# Mutating a nanobody against YocH

The target is the cell wall-binding protein YocH from Jeotgalibaca porci, possibly just one domain of it.

Target sequence: MAAENAEKETEPAKEESNEKPKEDTSKEEVPTSGATRMMESTAYSYSEPGSGHITASGLDLYDNPQAIAVDPSVIPLNSIVNVEGYGVAIAADTGGAIKGNIIDVHFTTVEKCVAWGRRQVKVTVMS

Starting nanobody (numbered sequentially, with no antibody scheme): QVQLQESGGGLVQPGGSLRLSCAASGTSFRLLLLGWYRQAPGKERELVASIILDVATRYAESVEGRFTISRDNVKNTLYLQMNSLKPEDTAMYYCRDILRDSWGQGTQVTVSS

A model of the two together, with the target as the first chain:
Amino acid sequence: MAAENAEKETEPAKEESNEKPKEDTSKEEVPTSGATRMMESTAYSYSEPGSGHITASGLDLYDNPQAIAVDPSVIPLNSIVNVEGYGVAIAADTGGAIKGNIIDVHFTTVEKCVAWGRRQVKVTVMS
Amino acid sequence: QVQLQESGGGLVQPGGSLRLSCAASGTSFRLLLLGWYRQAPGKERELVASIILDVATRYAESVEGRFTISRDNVKNTLYLQMNSLKPEDTAMYYCRDILRDSWGQGTQVTVSS
Repeated sequence: MAAENAEKETEPAKEESNEKPKEDTSKEEVPTSGATRMMESTAYSYSEPGSGHITASGLDLYDNPQAIAVDPSVIPLNSIVNVEGYGVAIAADTGGAIKGNIIDVHFTTVEKCVAWGRRQVKVTVMS
Repeated sequence: QVQLQESGGGLVQPGGSLRLSCAASGTSFRLLLLGWYRQAPGKERELVASIILDVATRYAESVEGRFTISRDNVKNTLYLQMNSLKPEDTAMYYCRDILRDSWGQGTQVTVSS
């Protein structure tokens, strides 16, 4: 998690970003209300060298590619989250660099990963 | 332990429609990721459609635009509306709780010209 330590992923430096309003999570179409927090997001693809297609929780990304990697101590594995700009997804994966306030969203192509880049996103744990 | 039971299969002419249902019971936990799979004779089981909660859907390319997955959270029931059916859609259709790897018994869909 060298990128997380070198970046602004530290919660103390952006302490108020984790307190973003959570009103969006009370909508009927999203049956679970949950906390919204600001997190730093990168992206990965099963098509990258060294990446597999079976996530840490056993999800097959070929069948179900809408998934993210998380630090399980922050967001439990198999939680359902809404990630701003990415959509509703399953926290099905982990990674050595994905610790603390950082997540890694999955795309099926490297081109989409490059376009996503590194950004701050609102994350709502829905369930 | 979740129990899944499909219904709604049958014999239909090409171009016809069927609606499959999958009733879930035997669990106090909300089912988070559900899917429909199918297996034609001599072929591997394949994903047809999946849904996260009741909001995010995904479809196999071969059925996109013709099939619609949905669910009723009150009845804890998963649906597959199948329109414009083709002989190639003939298969045993299975409902699955993907994260728990739990399967129903299947319901046969036969599209015969």

Nothing here has been measured in a lab: all structures and effects on binding are model predictions.

## R58N

The binder's R58, in CDR2, rests against P65 in a target loop. R58N may render the binder a more potent one than the starting design, and this mutant becomes the current lead.

N58 keeps the P65 contact and adds a hydrogen bond to the backbone of target D63. The binder also settles differently, bringing its I52 against target A89. The short amide probably suits the spacing to this loop, though the repositioning may contribute too.

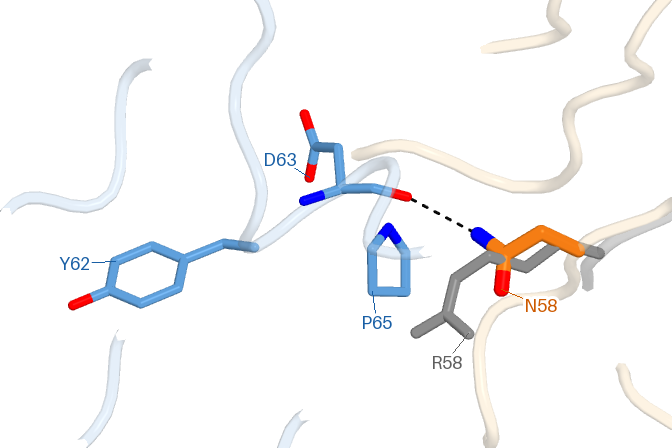
R58N beside target Y62, D63 and P65, with the old side chain in gray, the new one in orange and target residues in blue. Dashes in these pictures mark polar contacts in a single prediction; a bond that most other predictions lack is treated as absent in the text.

## I52F

I52, also in CDR2, lies on I80, V88 and A89, a hydrophobic patch on the target's strands. The computed verdict on I52F is a large loss against the current lead, so I52 stays.

No reliable binding arrangement emerges for this mutant, leaving no new contacts to inspect. Phenylalanine is hydrophobic too, but its rigid ring may not fit the space that isoleucine fills.

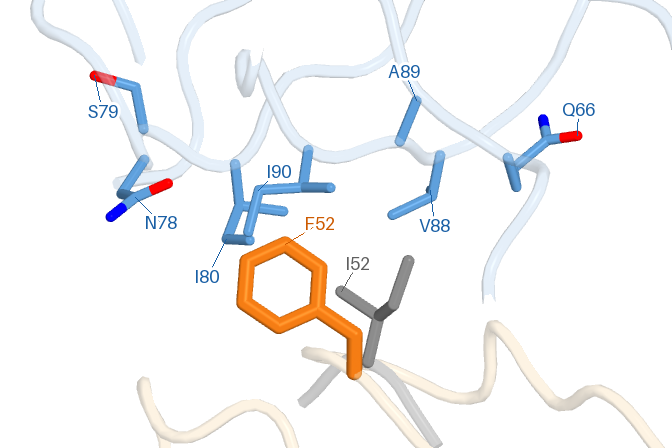
I52F overlaid on the earlier design's pose, with target Q66, N78, S79, I80, V88, A89 and I90.

## R30E

In the current lead, CDR1 residue R30 only grazes S127, the target's C-terminal residue. Put simply, R30E is predicted to leave the binder sticking about as tightly as before. The lead keeps R30.

E30 makes equally marginal contact with S127. Since reversing the charge matters so little, this position probably sits at the fringe of the interface.

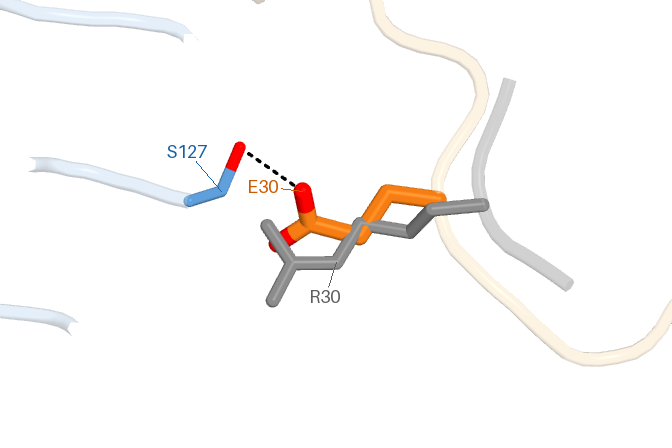
R30E next to target S127.

## L99F

The binder's L99, in CDR3, sits against the target strand residues N78 and I90. With L99F in place, predicted binding falls sharply, and the mutation is dropped.

F99 retains those neighbors and also reaches target I80, but the binder moves on the surface. The ring may be wedging the partners out of a better fit. Touching more of the target does not by itself improve a design.

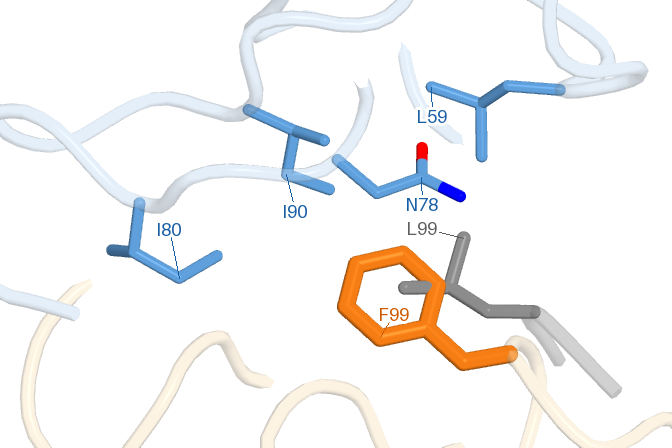
L99F among target L59, N78, I80 and I90.

## L99Q

Starting again from L99 on target N78 and I90, this mutant introduces a polar amide. L99Q may render the binder far less potent than the current lead, so it is not kept.

Q99 still touches I90 but loses N78, and the docking changes. Glutamine gains no hydrogen bond to the target to pay for placing a polar group against I90. Together with L99F, this suggests a need for a compact aliphatic side chain.

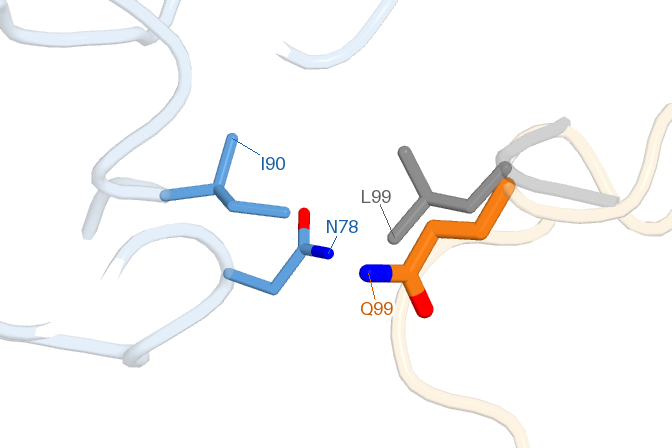
L99Q with target N78 and I90, the old binder overlaid on the new pose.

## L32I

L32, in the binder's CDR1, leans on target I80. For L32I, the modelled verdict is a heavy loss, and the current lead stands.

I32 touches I80 as well, so the contacts do not explain the drop. One possibility is shape: isoleucine branches at the beta carbon, right beside the backbone, which may be awkward in this loop.

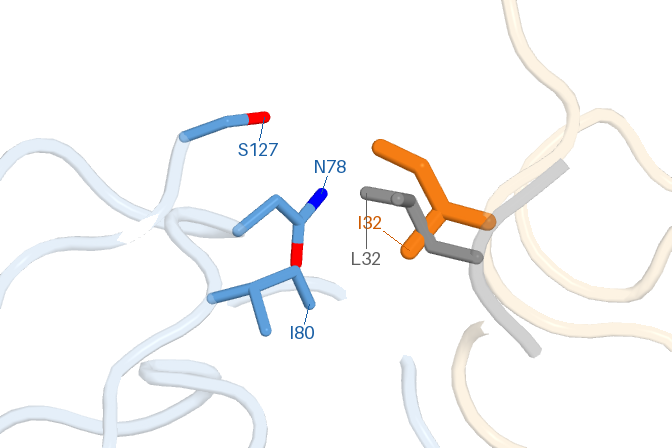
L32I near target N78, I80 and S127.

## L32V

Here the same L32, with its contact to target I80, gives way to a smaller side chain. In short, L32V is expected to make the binder stick less tightly, and it is set aside.

V32 stays on I80 while the binder adjusts its position. Valine shares isoleucine's beta branch, which fits the shape argument, although it costs less than isoleucine does. Being hydrophobic and touching I80 seems insufficient here.

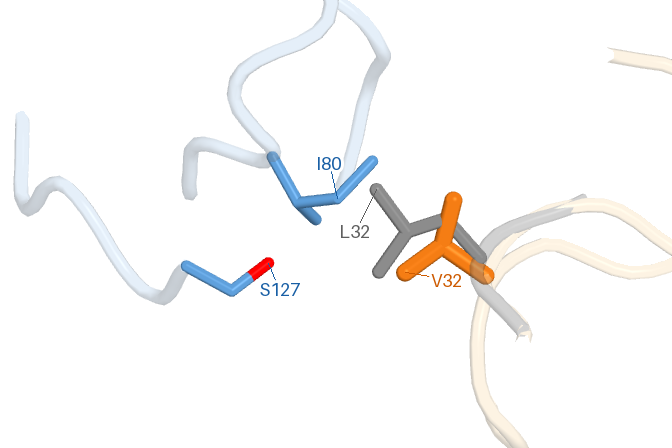
L32V with target I80 and S127, the old binder overlaid on the new pose.

## S50P

The binder's S50, in CDR2, hydrogen-bonds to N64 in the target loop. With S50P in place, computed binding drops steeply, so the serine remains.

The prediction cannot place this mutant on the target with confidence. Proline has neither the hydroxyl nor a backbone NH, and it restricts the chain's geometry. It could therefore both remove the N64 bond and distort the start of CDR2.

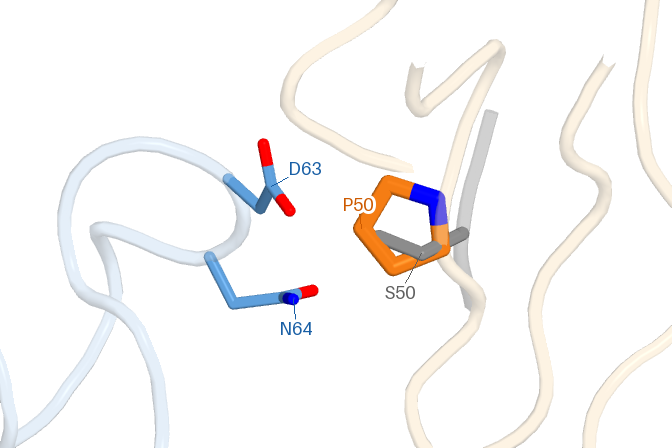
S50P overlaid on the earlier design's pose, with target D63 and N64.

## I52L

This mutant swaps the binder's I52, on target I80, V88 and A89, for its isomer. I52L may leave the binder much less potent than the current lead, which keeps its isoleucine.

L52 meets the same residues, but the binder sits differently. The contacts alone do not account for so large a penalty. With phenylalanine also faring badly, the likely reading is that this patch needs isoleucine's particular shape.

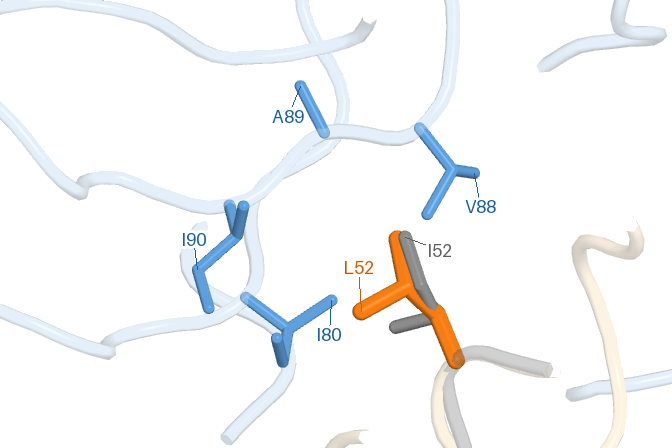
I52L with target I80, V88, A89 and I90, the old binder overlaid on the new pose.

## N58E

The binder's N58 hydrogen-bonds to the backbone of target D63 and touches P65. The predicted verdict on N58E is a loss, and N58 is retained.

E58 holds on to P65, but the hydrogen bond is gone. Asparagine can donate to a backbone carbonyl, whereas a charged glutamate side chain cannot. The nearby negative charge of D63 may add to the cost.

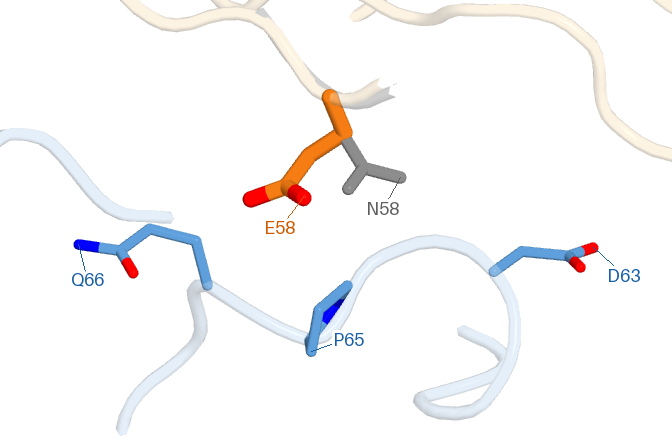
N58E beside target D63, P65 and Q66.

## N58L

Next, N58, with its bond to the target's D63 backbone and its P65 contact, is replaced by a nonpolar residue of similar size. Put simply, N58L is modelled to loosen the binder's grip, so the lead is unchanged.

L58 touches only P65, and the binder's placement changes. Arginine, glutamate and leucine all reach P65 without bonding to D63, and all trail asparagine. That points to the backbone hydrogen bond as the useful feature.

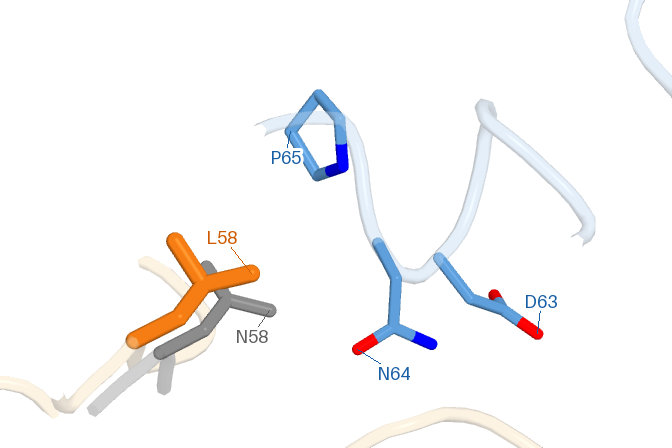
N58L beside target D63, N64 and P65.

## V55A

In the current lead, CDR2 residue V55 rests on target V88. With V55A in place, expected binding falls a long way, and the mutant is discarded.

A55 still reaches V88, though the binder repositions. A lone methyl group covers less hydrophobic surface than valine does, which probably weakens the packing on this strand.

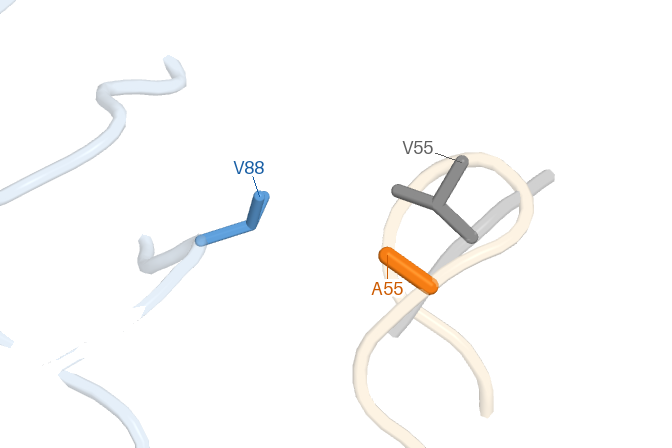
V55A against target V88.

## S50D

This mutant puts a carboxylate in place of the binder's S50, the hydrogen-bond partner of target N64. S50D may make the binder far less potent than the current lead, and it is not carried forward.

D50 also hydrogen-bonds to N64, so a missing bond is not the explanation. Aspartate is larger, and its charge may be costly to bury close to target D63. Along with the proline result, this suggests the site wants a small, neutral polar group.

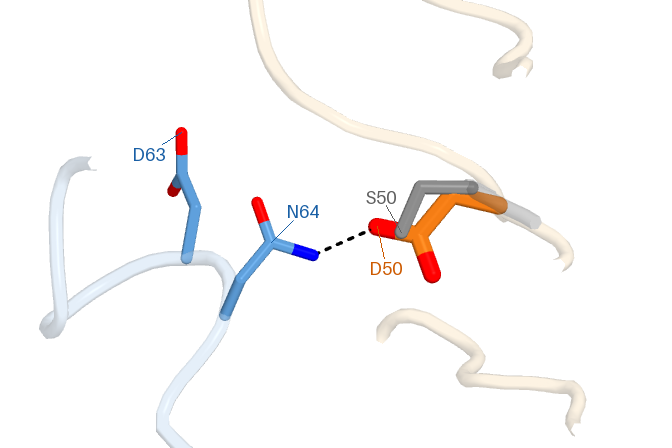
S50D beside target D63 and N64.

## L99I

Back in CDR3, L99 still sits on target N78 and I90. The computed verdict on L99I is a gain, making R58N+L99I the current lead.

I99 has the same partners, with the binder reseated against them. The contacts do not show why it does better. Isoleucine keeps the size and aliphatic character that phenylalanine and glutamine give up, and its branching may simply nest better here.

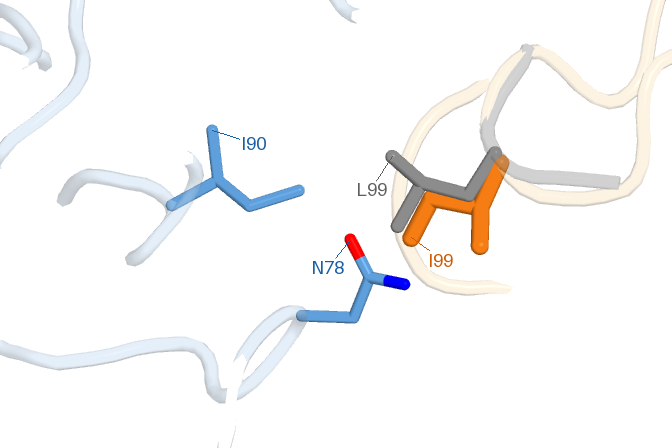
L99I with target N78 and I90, the old binder overlaid on the new pose.

## V55E

The binder's V55, lying on target V88, is now exchanged for an acidic residue. In plain terms, V55E is predicted to make the binder stick much less tightly. V55 stays in the lead.

E55 remains in contact with V88, but the docking is altered. A carboxylate is likely a poor partner for that nonpolar surface. Taken with V55A, the position appears to need both hydrophobic character and enough bulk.

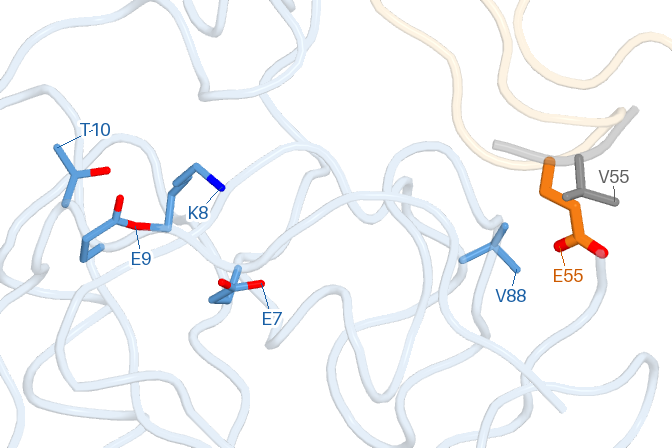
V55E with target E7, K8, E9, T10 and V88.

## L32K

L32 in CDR1 touches target I80, and this mutant replaces it with a long, positively charged side chain. With L32K in place, predicted binding rises, and the mutation joins the current lead.

K32 keeps I80, adds contact with target S127 and hydrogen-bonds to the backbone of target N78, as the binder takes up a new position. Lysine's unbranched stem can plausibly lie along I80 while its amine reaches a polar partner. Leucine, isoleucine and valine cannot offer that combination.

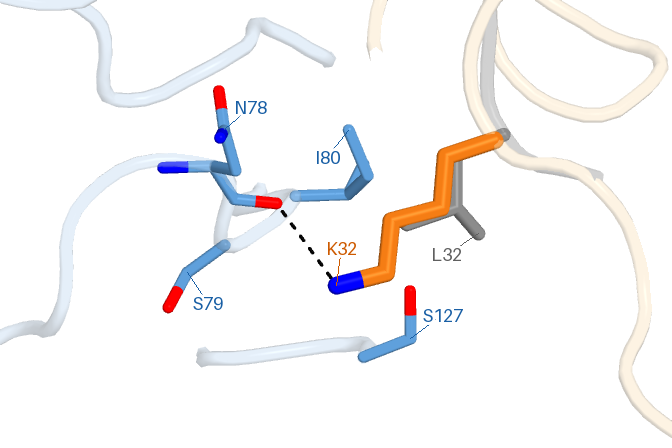
L32K among target N78, S79, I80 and S127.

## The resulting design

The best design overall is L32K+R58N+L99I. It is predicted to bind far better than the starting nanobody, and its interface is modelled with confidence.

Final sequence: QVQLQESGGGLVQPGGSLRLSCAASGTSFRLKLLGWYRQAPGKERELVASIILDVATNYAESVEGRFTISRDNVKNTLYLQMNSLKPEDTAMYYCRDIIRDSWGQGTQVTVSS

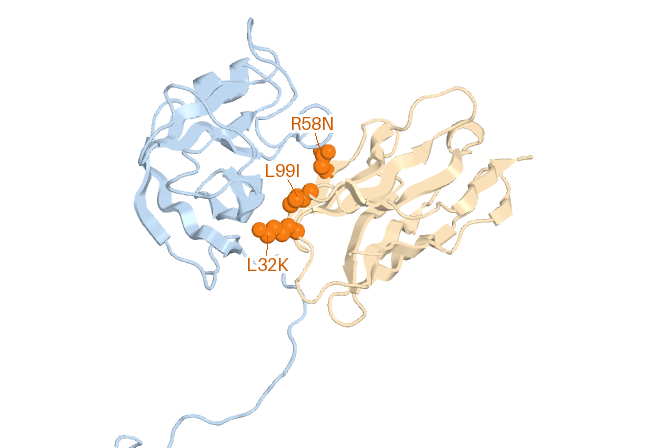
The whole final complex, with the target in pale blue, the binder in pale orange and the side chains that differ from the start as orange spheres.

## What this target wants from a binder

On the target's strands, the predictions favor closely fitted aliphatic side chains. Binder I52 is central, covering target I80, V88 and A89 and, in the final design, Q66. Binder V55 lies on target V88, and binder I99 on target N78 and I90. The binder's L53, A56 and framework L47 touch target I80, V88 and D63 respectively, but their preferences are untested.

Around that patch, the predictions favor well-placed hydrogen bonds: binder S50 to target N64, binder N58 to the D63 backbone, and binder K32 to the N78 backbone. Binder position 30 seems indifferent to a charge reversal.

They argue against phenylalanine at binder positions 52 and 99, glutamine at 99, acidic residues at 50, 55 and 58, proline at 50, alanine at 55, leucine at 58 and beta-branched hydrophobics at 32. Even leucine and isoleucine are not interchangeable: isoleucine is favored at 52 and 99, but is much the poorer of the two at 32.